Researcher: The target is a type II toxin-antitoxin system HicB family antitoxin from Actinomycetota: MTSSKTYTAIYDYDTDDHAWNVRIKGVTGCQTYGRSLRQAQSRIREALALWLDVAPVDLSIRDQFPASLASVADDVARARTAAERAGAKAQQQMIEAVRALADLGLSRRDAAELLGLSHQRVHQLLEAS

The starting antibody Fv, numbered sequentially along each chain, is: VH: QVQLVQSGAEVKKPGASVKVSCKASGYTLTEDDIHWVRQAPGQGLEWMGWILFDTGKTKYAQNFQDRVTMTRDTSISTAYMELSRLRSDDTAVYYCARNDIVDWEIKEKYWGQGTTVTVSS VL: DIVMSQSPSSLSASVGDRVTITCKSSQSLLQSGNGKVNLAWYQQKPGKSPKLLIYWVKTRLSGVPDRFSGSGSGTDFTLTISSLQPEDFATYYCQQHNMVSTFGQGTKLEIK

This is the structural model for those sequences.
Amino acid sequence: MTSSKTYTAIYDYDTDDHAWNVRIKGVTGCQTYGRSLRQAQSRIREALALWLDVAPVDLSIRDQFPASLASVADDVARARTAAERAGAKAQQQMIEAVRALADLGLSRRDAAELLGLSHQRVHQLLEAS
Amino acid sequence: QVQLVQSGAEVKKPGASVKVSCKASGYTLTEDDIHWVRQAPGQGLEWMGWILFDTGKTKYAQNFQDRVTMTRDTSISTAYMELSRLRSDDTAVYYCARNDIVDWEIKEKYWGQGTTVTVSS
Amino acid sequence: DIVMSQSPSSLSASVGDRVTITCKSSQSLLQSGNGKVNLAWYQQKPGKSPKLLIYWVKTRLSGVPDRFSGSGSGTDFTLTISSLQPEDFATYYCQQHNMVSTFGQGTKLEIK
């Protein structure tokens, strides 16, 4: 195994035919399509294997999707990060609230009722502090 | 400016070999296929083969299979075509070419300037 | 290898004429699952490298005038120039490519 190249498969979705078109970057004319993304992925691997006279399992292929799809993935990643940060902030605020109620002299049972938490959850938040 | 620059003209005797180079200028050849095409005086275009620049994998036209060797040197962005056992009907201009493909469309096809090889006794 | 046969070998025409050049393959070119056949058309002027005009039978390269059009399927393909301009007098080649490639012998388009 003196050389192992990862080929790039470039995808395009044809809205008229409702199909994925796919070709191999740098290998002129090596292309196919599929009605599903998975089918297109399978077919381009087999096509490239024939083009190169190798077994399909020996190929390393990276998929490249249209820029518009990449934008959607970025938006989802950004939303997930924001949700994680909001969750961390909510937990920190809850810890601070439980402390403040304890400092005012409320029992853990009364703090739990006021905050809408279980007694066990109030206990956990106080130990985290 | 992006270009493919080929080596200079060659005069050869029958039975000899010639090696033509094709060097990228203005960009680095990495993973594209490089095609070789020749044209004898007053004749049409004749495809000779391709080489995948990064792996060295080749395919040749059947009538050149026994006489052509395509290689490359990745460190200097240069492809080579060597034709052996030359005969007078190998007299031609030899071109290298590559496609510039963006997404699913050919944006441009780049050709070298051509290398004249003359084979005469 | 697949043989590509062009007709006519040469053609005389006047500016403004409609011209059709035919290319026939020795085997059907119904390649790939997406129906796109790797069939291209080139223009070449004396002393110059070839210039790609059309690929995938009918797709014009950016910058190629819309008077150039391609059509065909199977074994029969055509290049049509709808209204000849002075700069269109050249030699035209078809090319097929499926792992290996072949060109047609060319059609020389001359001014009448």

Modeller: Every structure and binding effect here is computed, not measured.

Researcher: Tell me whether L to D at heavy position 52 affects binding.

Modeller: It seems to: predicted binding weakens sharply. In CDR-H2, the leucine rests against target V27. The variant has no reliable pose, but a charge probably suits that hydrophobic contact poorly.

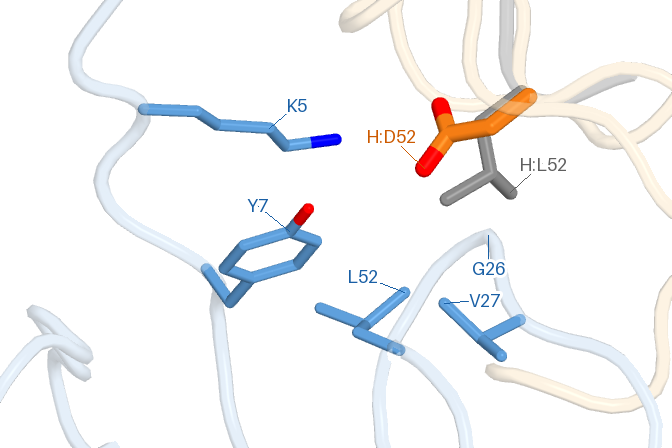
L to D at heavy position 52, overlaid on the earlier pose, with the old side chain gray, the new orange, and target residues including V27 blue. The close-ups each come from a single predicted structure, whose polar contacts are dashed; only those that persist from model to model count as bonds in the text.

Researcher: Say what E to Q at heavy position 31, with D to G at heavy position 54, does to the interaction.

Modeller: The pair greatly loosens the predicted interaction. Heavy E31 forms a salt bridge with target K25, and heavy D54 with target K5. This design cannot be placed confidently. Losing the acids is a plausible cause, though their separate contributions are unknown.

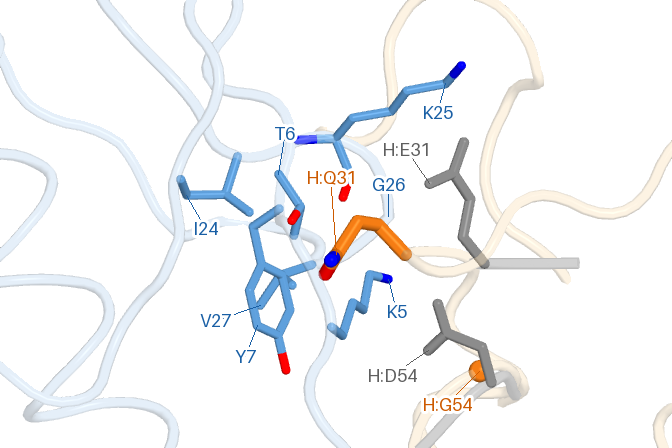
E to Q at heavy position 31 and D to G at 54, overlaid on the earlier pose near target K5 and K25.

Researcher: Does N to G at light position 98 compromise binding relative to the incumbent?

Modeller: No, it's a predicted improvement and becomes the incumbent. In CDR-L3, asparagine grazes target W51, while glycine grazes target T28, G29 and W51. Light N34 gains a hydrogen bond to target D14, but heavy N99 loses one to target T28, and heavy K57 and K59 lose their salt bridges to target D53. These contacts don't clearly explain the gain; glycine may let the loop settle more comfortably.

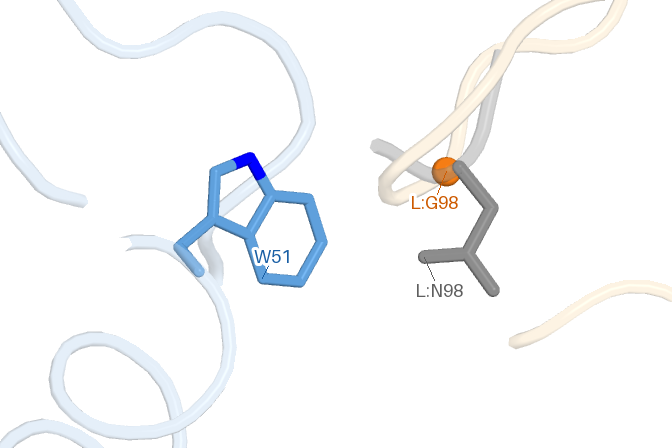
N to G at light position 98, beside target W51.

Researcher: With M to I at light position 99, would the binder hold on more firmly?

Modeller: Yes, more firmly in the prediction, and the substitution is kept. Both side chains lie against target L50 and W51, and the less flexible isoleucine may fit this hydrophobic patch better. Light N38 also picks up contact with target G29 and a hydrogen bond to target Q31.

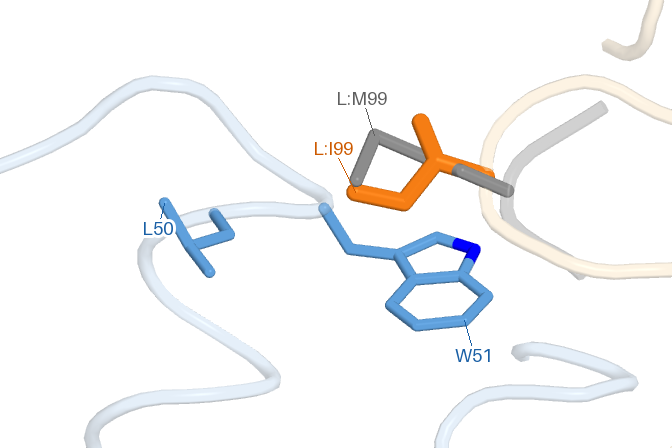
M to I at light position 99, beside target L50 and W51.

Researcher: Tell me whether N to I at heavy position 99 affects binding.

Modeller: It seems to: modelled binding is far weaker, so the incumbent stays. There, this CDR-H3 asparagine hydrogen-bonds to target T28. Isoleucine's side chain cannot, and its branched bulk may crowd the site, though there is no dependable pose to check.

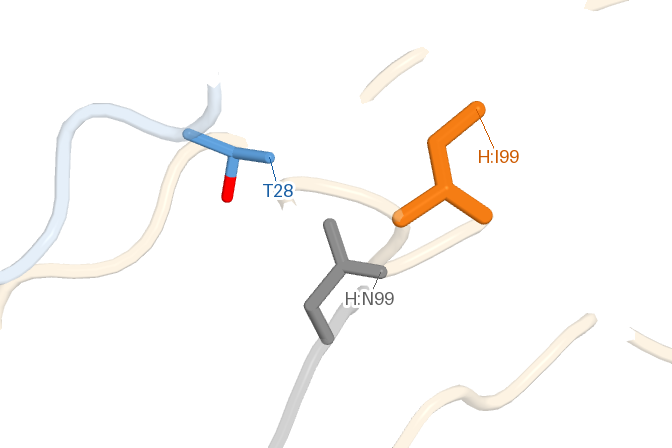
N to I at heavy position 99, overlaid on the earlier pose near target T28.

Researcher: Say what W to Y at heavy position 104 does.

Modeller: It loosens the predicted interaction greatly. The CDR-H3 tryptophan spreads across target I10, Y11, D12, N21, V22 and R23, hydrogen-bonding to the I10 backbone. Tyrosine retains only packing against I10. The pose shifts, and heavy I101 and D103 lose their contacts with target R23, suggesting that the larger ring anchors this loop.

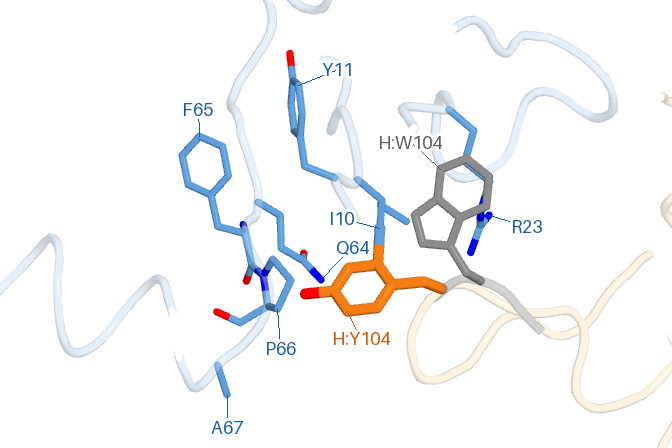
W to Y at heavy position 104, with target I10, Y11 and R23.

Researcher: Does N to K at light position 34, with H to F at light position 97, compromise binding?

Modeller: No, computed binding improves, and both carry forward. In CDR-L1, lysine leans on target Y33 as asparagine does. Histidine only skims target T28, G29 and W51, whereas phenylalanine sits snugly against T28 and G29. Light W56 loses a hydrogen bond to target Q31. Closer aromatic packing may help, but neither substitution can be credited alone.

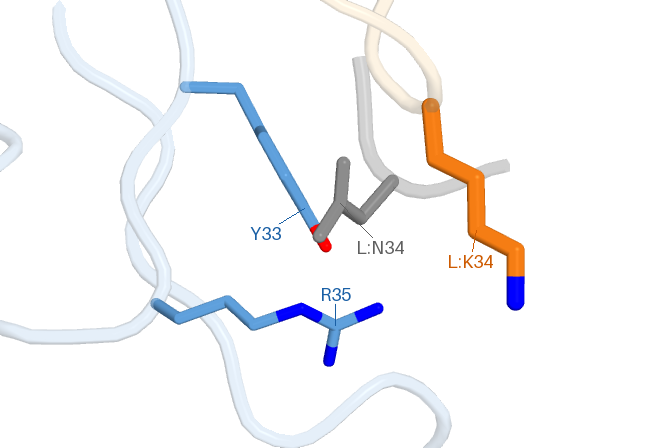
N to K at light position 34, near target Y33 and R35, with the old binder overlaid on the new pose.

Researcher: Would K to Q at light position 36, with F to T at light position 97, give a firmer hold?

Modeller: No, the expected hold is less firm, and both are dropped. Light K36 makes a backbone hydrogen bond with target Q31, which glutamine scarcely reaches. Threonine gives up phenylalanine's close fit against target T28 and G29. Either loss could matter, despite light W56 gaining packing and a hydrogen bond at target Q31.

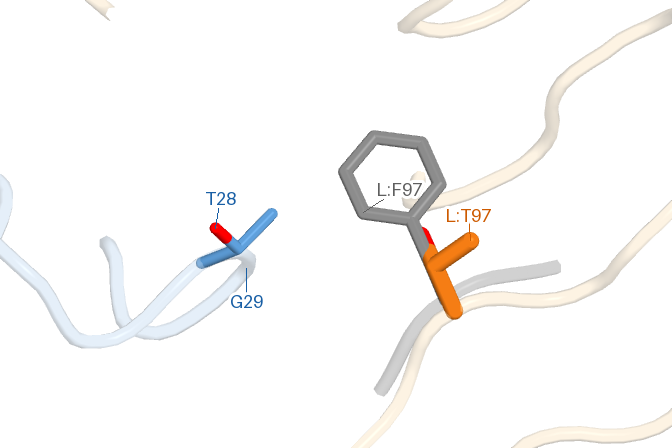
F to T at light position 97, beside target T28 and G29.

Researcher: Tell me whether D to K at heavy position 103 affects binding.

Modeller: It doesn't appear to: predicted binding is about the same, so the incumbent stands. Both residues make a backbone hydrogen bond with target R23, which may explain why reversing the charge is tolerated. Heavy K59 regains its salt bridge to target D53 without evident benefit.

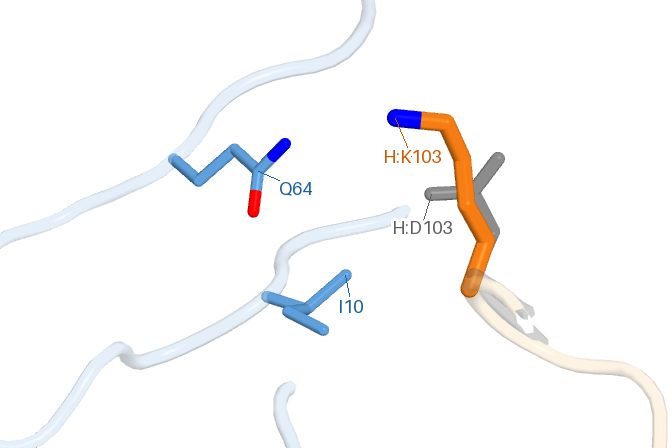
D to K at heavy position 103, with target I10 and Q64.

Researcher: Say what K to G at light position 36 does.

Modeller: It loosens the modelled interaction. The backbone hydrogen bond with target Q31 disappears, as does light N38's bond to that residue, although light W56 engages it instead. Lysine may support a CDR-L1 shape that glycine, and perhaps glutamine, does not.

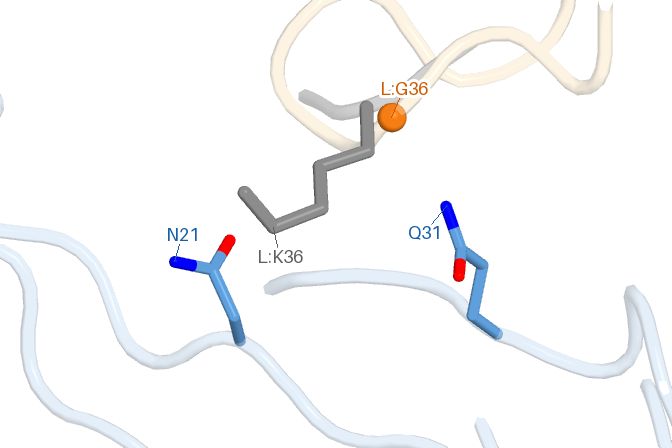
K to G at light position 36, with target N21 and Q31.

Researcher: Does W to L at light position 56 compromise binding?

Modeller: Yes, severely, according to the prediction. Either residue at this CDR-L2 position only brushes target Q31, so direct contact doesn't explain the size of the drop. Light K36 loses its backbone bond with target Q31 while light S32 gains contact there, hinting that tryptophan braces the neighbouring loop.

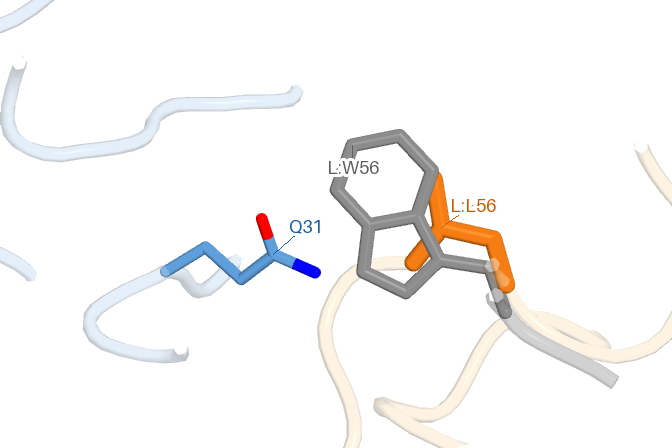
W to L at light position 56, beside target Q31.

Researcher: With W to L at heavy position 104, would the binder hold on more firmly?

Modeller: No, it is predicted to hold far less firmly. Leucine still meets target D12, N21 and R23, but loses I10 and V22. It probably cannot cover these strands as a broad, flat ring does.

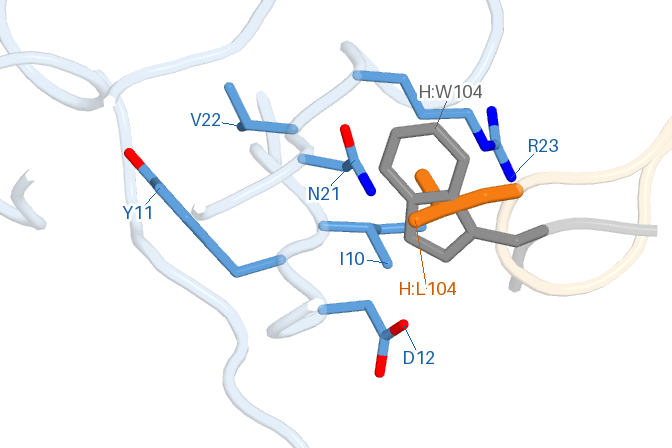
W to L at heavy position 104, with target I10, D12, N21, V22 and R23.

Researcher: Tell me whether L to V at heavy position 52, with N to F at light position 38, affects binding.

Modeller: It seems to: computed binding falls steeply, and no trustworthy pose emerges. Valine may be too short to match leucine's contact with target V27. Phenylalanine cannot reproduce asparagine's hydrogen bonds to target Q31 and the G29 backbone. Either or both could be responsible.

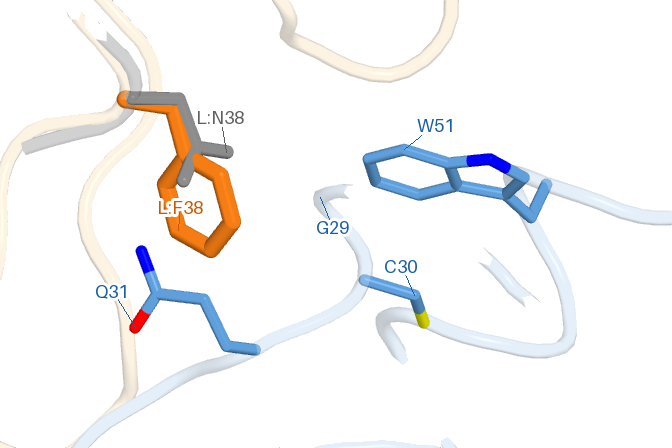
N to F at light position 38, overlaid on the earlier pose near target G29 and Q31.

Researcher: Say what W to Y at heavy position 104 does in the current incumbent.

Modeller: It again loosens the predicted interaction greatly. Here tyrosine keeps tryptophan's partners, target I10, D12, N21, V22 and R23, while heavy K59 gains a salt bridge to target D53 and light W56 engages target Q31. The contacts don't explain the loss; the smaller ring may simply bury less surface.

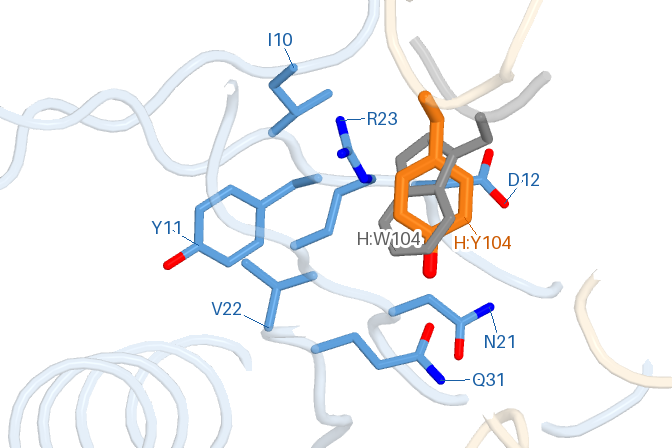
W to Y at heavy position 104, with target I10, D12, N21, V22 and R23.

Researcher: Would N to S at heavy position 99, with D to L at heavy position 103, give a firmer hold?

Modeller: No, the modelled hold is about as firm as before, so the incumbent remains. Serine loses asparagine's hydrogen bond and most contact with target T28, while leucine preserves the backbone bond with target R23. Heavy K57 and K59 regain salt bridges to target D53, and heavy W104 reaches target Y11. Those gains could mask a cost, but isoleucine's result at heavy 99 may reflect shape more than a missing bond.

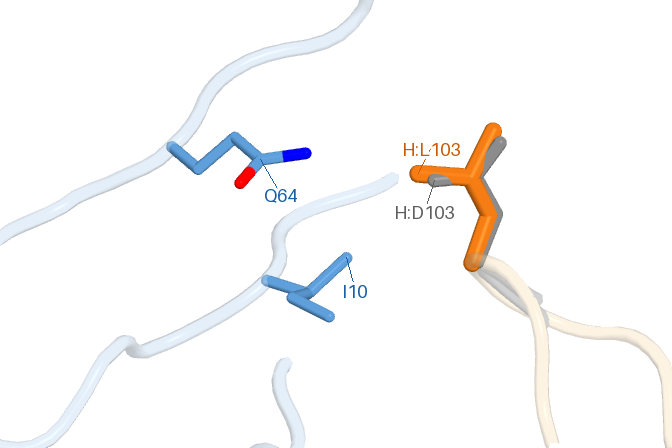
D to L at heavy position 103, with target I10 and Q64.

Researcher: Which design ranks best overall?

Modeller: The incumbent, whose substitutions are all in the light chain: N to K at position 34, H to F at 97, N to G at 98 and M to I at 99. It is predicted to bind far better than the start, with a confidently modelled interface. Its sequence is: VH: QVQLVQSGAEVKKPGASVKVSCKASGYTLTEDDIHWVRQAPGQGLEWMGWILFDTGKTKYAQNFQDRVTMTRDTSISTAYMELSRLRSDDTAVYYCARNDIVDWEIKEKYWGQGTTVTVSS VL: DIVMSQSPSSLSASVGDRVTITCKSSQSLLQSGKGKVNLAWYQQKPGKSPKLLIYWVKTRLSGVPDRFSGSGSGTDFTLTISSLQPEDFATYYCQQFGIVSTFGQGTKLEIK

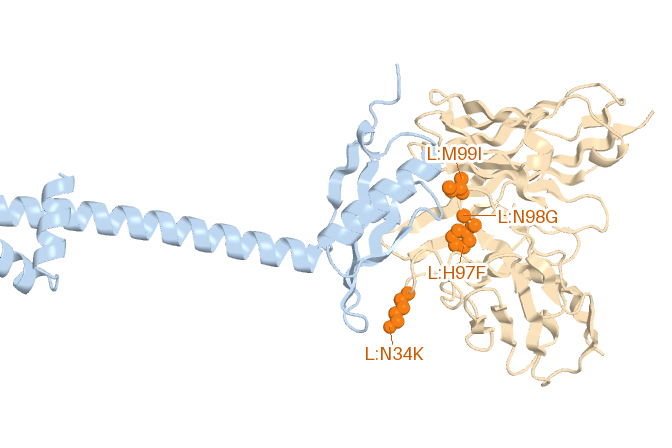
The final complex, with the target pale blue, the binder pale orange, and side chains that differ from the start as orange spheres.

Researcher: What does this target want from a binder?

Modeller: The predictions favor tryptophan at heavy 104 across the target's I10 and R23 strands, leucine at heavy 52 against target V27, and, judged as a pair, acids at heavy 31 and 54 facing target K25 and K5.

In the light chain, they favor glycine at 98, isoleucine at 99 against target L50 and W51, and phenylalanine at 97 together with lysine at 34. Around target Q31, they support keeping light K36, W56 and probably the hydrogen-bonding N38. Heavy 103 tolerates varied side chains, and salt bridges to target D53 appear dispensable.

They disfavor shrinking the tryptophan at heavy 104 or light 56, or placing aspartate at heavy 52, isoleucine at heavy 99 or glycine at light 36.